Side chains at an antibody interface with a Thermotogae protein

The target was a polyhydroxyalkanoic acid system protein from Thermotogae, or possibly one domain of it: MKELSVIIEHTLGIEEAIKRLNKKIEELKSEYEGKFALDSTWEDDSLRFRLKAAGMKTEGSVKFADSTVTLSGKLPLTLAAFRGRIESTLRAELLKVLCDCD

The starting binder was an antibody Fv: VH: QVQLQESGPGLVKPSQTLSLTCSFSGFSLSEGFILIGWIRQPSGKGLEWLAHITADDYKAYNPSLKSRLTISKDTSKNQVSLKITSVTAADTAVYFCARFLVVPPEENSWGQGTLVTVSS VL: DIQMTQSTSSLSASVGDRVTITCRASQSVDNYLNWYQQKPGKAVKLLIYWASSLQSGVPSRFSGSGSGTDYTLTISSLQQEDFATYFCQQYYSTPYTFGQGTKLEIK

The site joined the target's Ala54, Gly55 and Met56 to a stretch of loop and helix from Pro76 to Ile86. It was largely hydrophobic, although Thr78 offered a hydroxyl and Arg85 a positive charge. Antibody residues are marked VH or VL and numbered sequentially along each chain, and unmarked residues belong to the target. Every structure and outcome came from a prediction model's assessment of the interface, and none was measured in an assay.

The first step changed VH Gly32 to Val and VL Tyr32 to Glu. The glycine's backbone had hydrogen-bonded to Arg85, while the tyrosine had rested on Met56 and Pro76 and bonded to the backbone of Lys57. The model judged the variant far less likely to bind than the start and could not place it reliably. Putting a charge against a nonpolar patch may have hurt, as may losing glycine's flexibility.

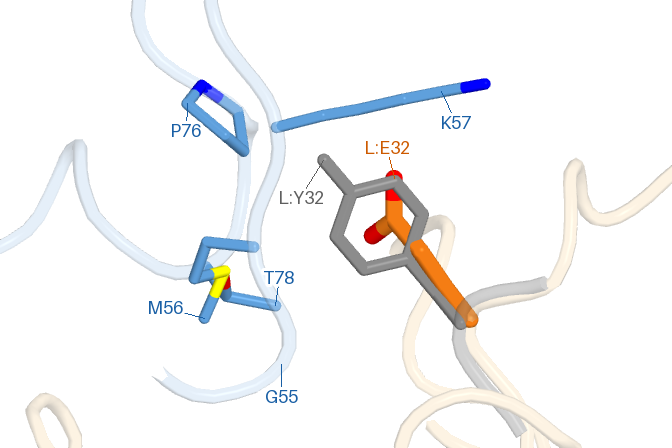
VL Tyr32 to Glu, laid onto the earlier design's pose, with the old side chain gray, the new one orange, and target residues including Met56, Lys57 and Pro76 blue. The close-ups each come from a single predicted structure, whose polar contacts are dashed; the description keeps to bonds found in a majority of the models.

Again from the start, VH Leu35 went to Ile and VL Tyr92 to Trp. The leucine had leaned on Phe82, and the tyrosine had grazed Leu77. Binding became less likely in the prediction, so the starting design stayed. There was no trustworthy structure to show why.

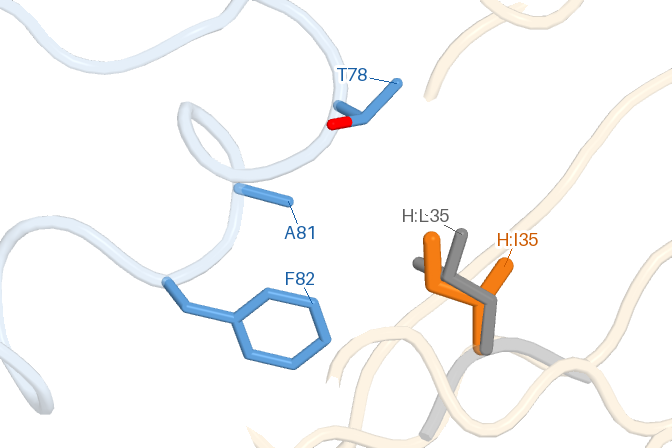
VH Leu35 to Ile, with target Thr78, Ala81 and Phe82.

Next came VH Ser30 to Leu and VL Tyr49 to Phe. The serine had brushed Arg85, and the tyrosine, a framework residue, had lain against Gly55. By the model, this variant was about as likely to bind, and it was not kept. The new residues touched the same partners only lightly, and VH Val103 left Ala54, suggesting that these peripheral contacts mattered little.

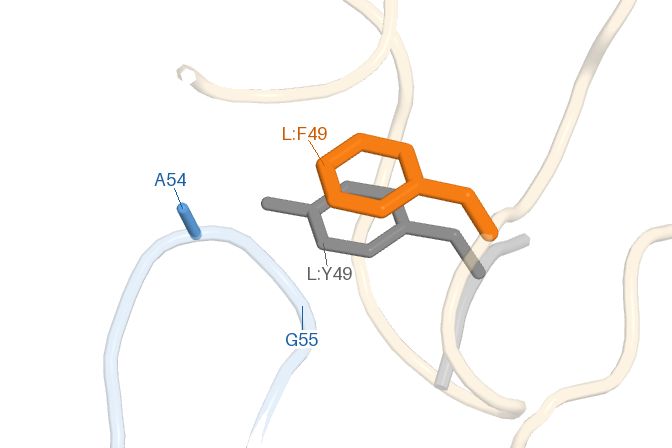
VL Tyr49 to Phe, with target Ala54 and Gly55.

The following step changed VH Val102 to Pro and VL Ser93 to Asp. The valine, in CDR-H3, had contacted Met56, Thr78, Leu79 and Phe82, while the serine had just reached Leu77. The model found this pair more likely to bind, making it the best design so far. The proline sat on Thr78 and Leu79, the aspartate settled against Leu77, and VL Tyr91 gained a backbone hydrogen bond to Thr78, though some contacts elsewhere were lost. Proline may have steadied its loop, but either substitution could have supplied the gain.

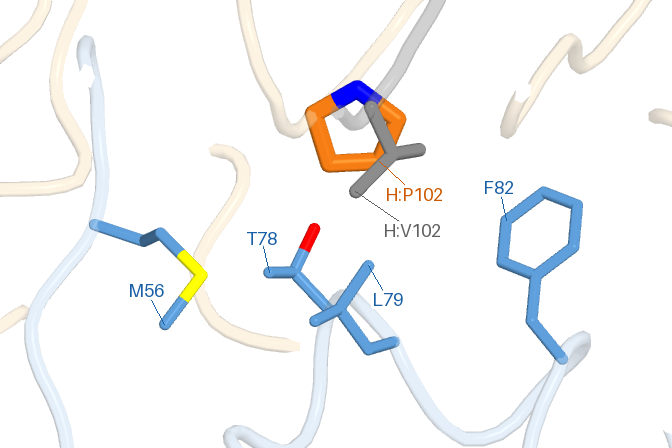
VH Val102 to Pro, with target Met56, Thr78, Leu79 and Phe82.

On that background, VH Thr54 went to Asn and VL Tyr91 to Trp. The threonine had touched Phe82, and the tyrosine had both rested on Thr78 and bonded to it. The predicted likelihood of binding rose, and both substitutions were carried forward. The asparagine kept Phe82 and added a hydrogen bond to the backbone of Ala81. The tryptophan preserved the hold on Thr78 and extended to Met56. The new bond, the broader ring or both probably improved the fit.

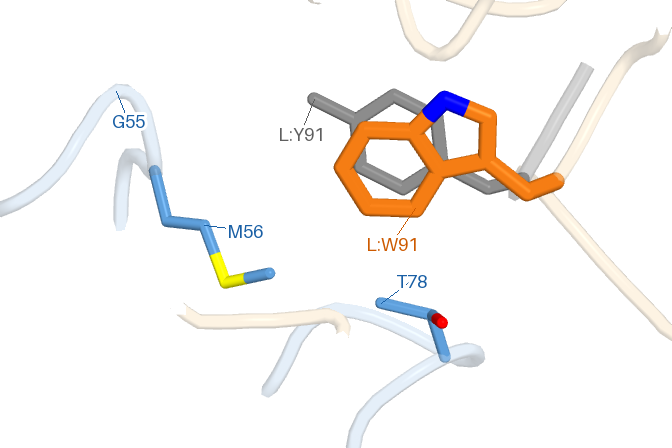
VL Tyr91 to Trp, with target Gly55, Met56 and Thr78.

Then VH Leu35 was changed to Tyr, and VH Pro102 back to Val. Both had been touching Phe82, with the proline also covering Thr78 and Leu79. The result was less likely to bind, according to the model, and was dropped. The tyrosine contacted Ala81 and Phe82 and bonded to the backbone of Thr78, but the valine missed Phe82. The hydrogen bonds from VH Asn54 to Ala81 and from VL Tyr96 to Thr78 disappeared, perhaps because the large ring displaced its neighbours.

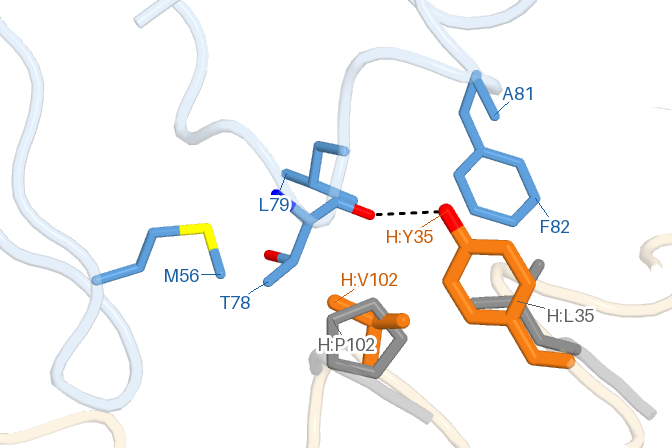
VH Pro102 to Val and VH Leu35 to Tyr, with target Thr78, Leu79, Ala81 and Phe82.

Another step took VH Pro102 to Arg and VL Asp93 to Glu. Between them, the old residues had covered Leu77, Thr78, Leu79 and Phe82. Here the model made binding far less likely, and it gave no dependable arrangement of the complex. A long, charged arginine plausibly suited this mostly nonpolar surface poorly, though the glutamate may have contributed.

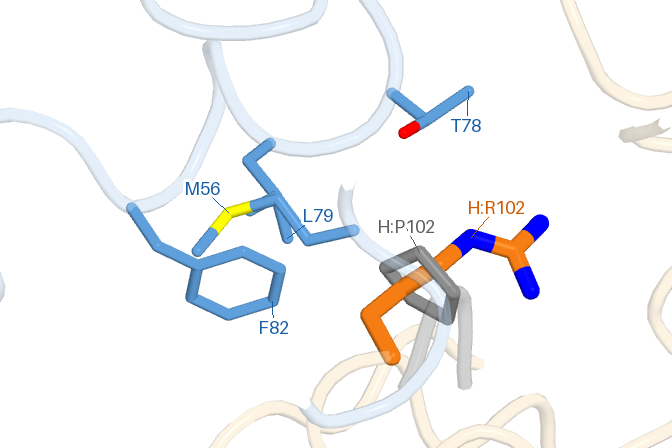
VH Pro102 to Arg, with target Met56, Thr78, Leu79 and Phe82.

VH Pro102 to Val was then paired with VH Val103 to Ile. The proline had sat on Thr78, Leu79 and Phe82, and its neighbour on Met56. This variant was predicted to be much less likely to bind than the best design so far. Its placement was uncertain, so one could only guess that a looser loop and added bulk spoiled the fit.

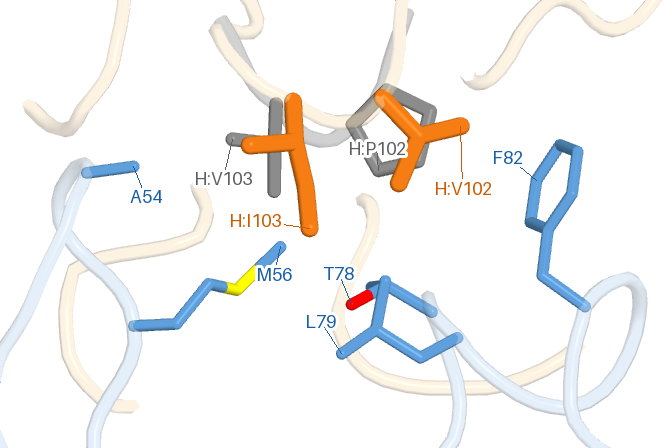
VH Pro102 to Val and VH Val103 to Ile, with target Met56, Thr78, Leu79 and Phe82.

The next substitutions were VH Tyr58 to His and VL Tyr96 to Ile. The former tyrosine had covered Ala80 and Ala81, and the latter had hydrogen-bonded to Thr78. The modelled chance of binding fell sharply. Histidine retained only Ala81, and isoleucine, whose side chain cannot hydrogen-bond, had no stable partner. New contacts elsewhere, including VL Trp50 on Ala54, apparently did not compensate.

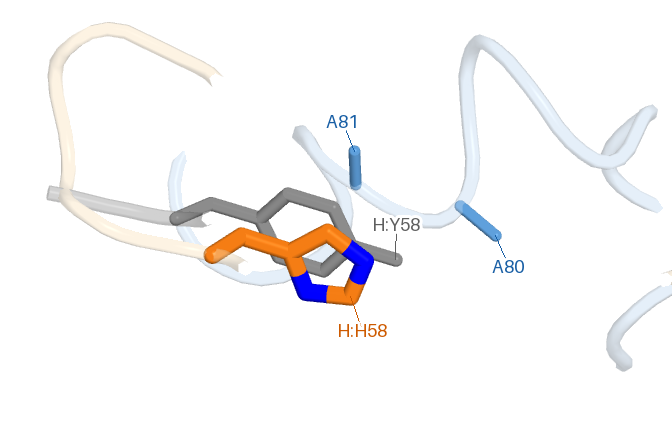
VH Tyr58 to His, with target Ala80 and Ala81.

After that, VH Pro104 went to Gln and VL Ser53 to Asn. Neither had consistently touched the target in the best design so far. The model rated the variant more likely to bind, and it became the basis for further substitutions. The new residues also made no lasting contact, while Met56 gained VL Tyr32 as a partner and lost VH Val103. The contacts did not explain the improvement.

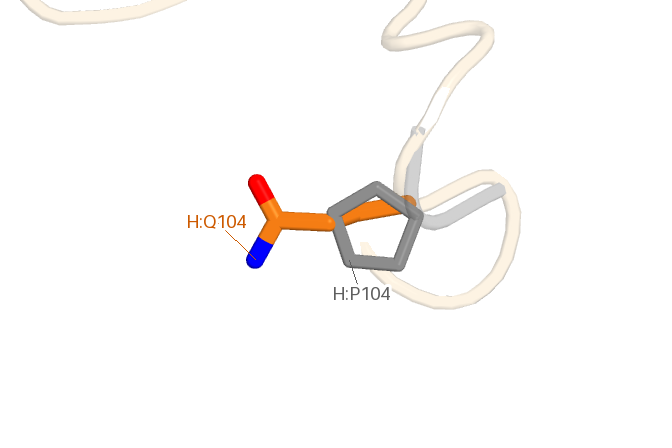
VH Pro104 to Gln, with no target residue near enough to be drawn.

VH Leu35 to Trp came next, together with VL Trp50 to Asn. The leucine had met Phe82, and the tryptophan had spanned Gly55 and Met56. Binding was computed to be far less likely, and neither was kept. VH Trp35 touched Ala81 and Phe82 and bonded to the backbone of Thr78, but VH Asn54 lost its bond to Ala81, VH Tyr58 left Ala80, and VH Pro102 left Phe82. VL Asn50 reached only Gly55. Crowding on one side and lost coverage on the other were both plausible causes.

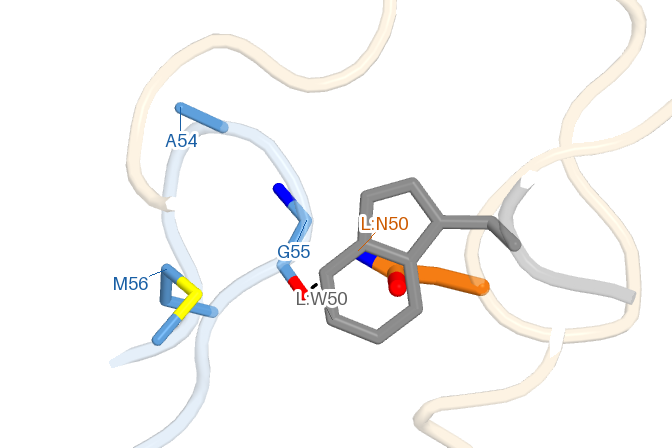
VL Trp50 to Asn, with target Ala54, Gly55 and Met56.

A further step changed VH Phe33 to Asp and VL Trp50 to Val. The phenylalanine had nestled against Phe82, Arg85 and Ile86, and the tryptophan against Gly55 and Met56. In the model's view, this design was much less likely to bind. The aspartate kept only Phe82 and formed no salt bridge with Arg85, while the valine scarcely reached Gly55. Both side chains were probably too small to replace the aromatic surfaces.

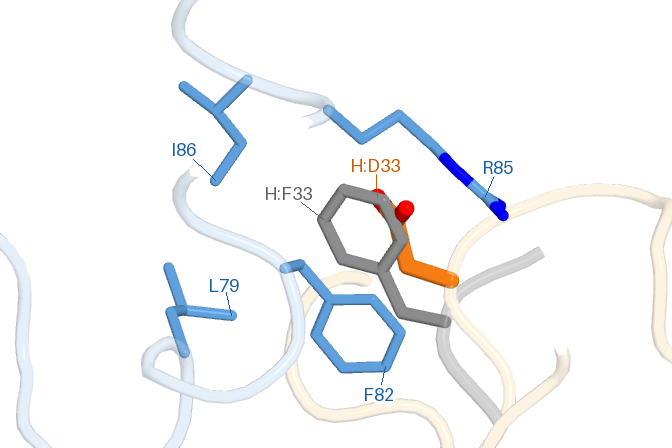
VH Phe33 to Asp, with target Leu79, Phe82, Arg85 and Ile86.

In CDR-H2, VH Asp56 went to Gln and VH Tyr58 to Phe. The aspartate had formed a salt bridge with Arg85, and the tyrosine had lain over Ala80 and Ala81. The predicted likelihood of binding dropped steeply. Glutamine found no regular partner, phenylalanine held only Ala81, and VL Trp91 lost both Met56 and its backbone bond to Thr78. The missing charge pair was a likely cause, although it was not tested alone.

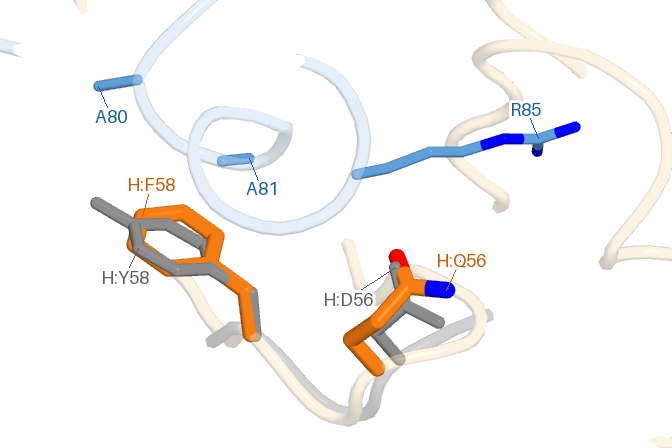
VH Tyr58 to Phe and VH Asp56 to Gln, with target Ala80, Ala81 and Arg85.

Then came VH Ser30 to Asn and VL Trp50 to Tyr. The serine had skimmed Arg85, and the tryptophan had covered Gly55 and Met56. The model scored the pair as less likely to bind. Yet the asparagine still skimmed Arg85, and the tyrosine kept both partners and added a hydrogen bond to the backbone of Gly55. The contacts gave no clear reason, though tryptophan's larger face may have mattered.

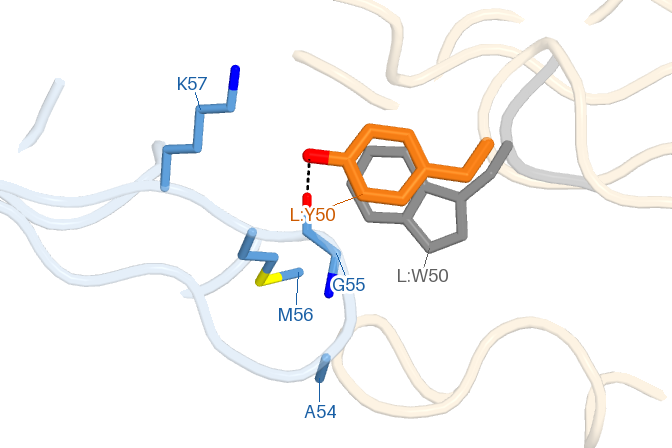
VL Trp50 to Tyr, with target Ala54, Gly55, Met56 and Lys57.

VH Leu35 to Met was combined with VH Pro102 to Asn. The old residues had shared Phe82, and the proline had also met Thr78 and Leu79. This made binding less likely, by the model. Methionine touched Ala81 and Phe82, while asparagine exchanged the proline's packing for a hydrogen bond to Thr78. Other residues lost contact with Met56, Pro76 and Ala80, suggesting a generally looser fit.

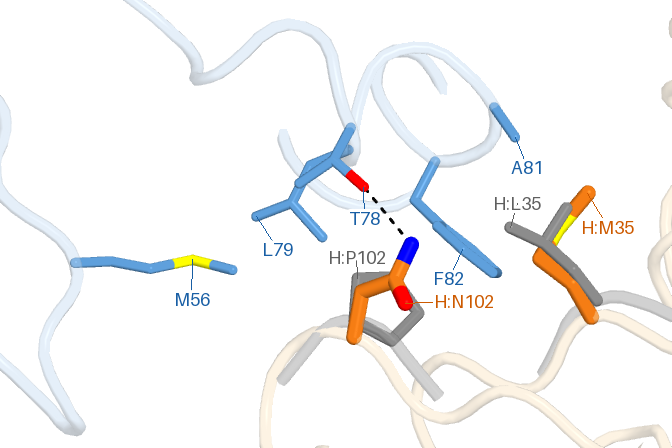
VH Pro102 to Asn and VH Leu35 to Met, with target Thr78, Leu79, Ala81 and Phe82.

The next step changed VH Ile34 to Val and VH Asn54 to Gln. The isoleucine had only grazed Phe82, whereas the asparagine had pressed against it and bonded to the backbone of Ala81. The variant came out less likely to bind in the prediction and was set aside. Both replacements preserved those contacts, but VH Tyr58 lost Ala80. The longer glutamine may have shifted its loop, though the valine could not be excluded.

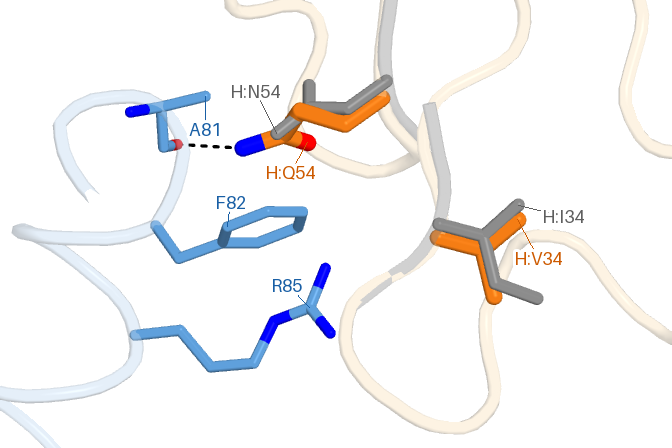
VH Asn54 to Gln and VH Ile34 to Val, with target Ala81, Phe82 and Arg85.

The best design overall carried VH Thr54 to Asn, VH Val102 to Pro, VH Pro104 to Gln, VL Ser53 to Asn, VL Tyr91 to Trp and VL Ser93 to Asp. The model was confident of its interface and found it far more likely to bind than the start.

Its sequence was: VH: QVQLQESGPGLVKPSQTLSLTCSFSGFSLSEGFILIGWIRQPSGKGLEWLAHINADDYKAYNPSLKSRLTISKDTSKNQVSLKITSVTAADTAVYFCARFLPVQPEENSWGQGTLVTVSS VL: DIQMTQSTSSLSASVGDRVTITCRASQSVDNYLNWYQQKPGKAVKLLIYWASNLQSGVPSRFSGSGSGTDYTLTISSLQQEDFATYFCQQWYDTPYTFGQGTKLEIK

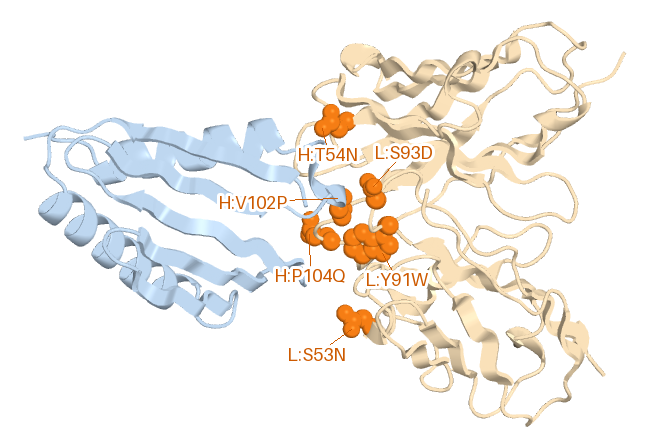
The whole final complex, with the target pale blue, the binder pale orange, and side chains that differ from the start as orange spheres.

Around the target's Leu79 and Phe82, the predictions favored close nonpolar packing from an aromatic VH Phe33, a medium-sized VH Leu35 and a compact VH Pro102. Over Gly55, Met56, Pro76 and Thr78, they favored the broad rings of VL Tyr32, VL Trp50 and VL Trp91, with VL Asp93 beside Leu77 and VH Tyr58 over Ala80 and Ala81. The preferred polar contacts ran from the acidic VH Asp56 and the backbone of VH Gly32 to Arg85, from the short amide of VH Asn54 to the backbone of Ala81, and from VL Tyr96 to Thr78.

The predictions went against variants that shrank the central aromatics or replaced them with charges, removed the salt bridge, or exchanged VH Leu35 or VH Pro102, even when a new hydrogen bond appeared. Because the substitutions came in pairs, each preference at a single position remained an inference.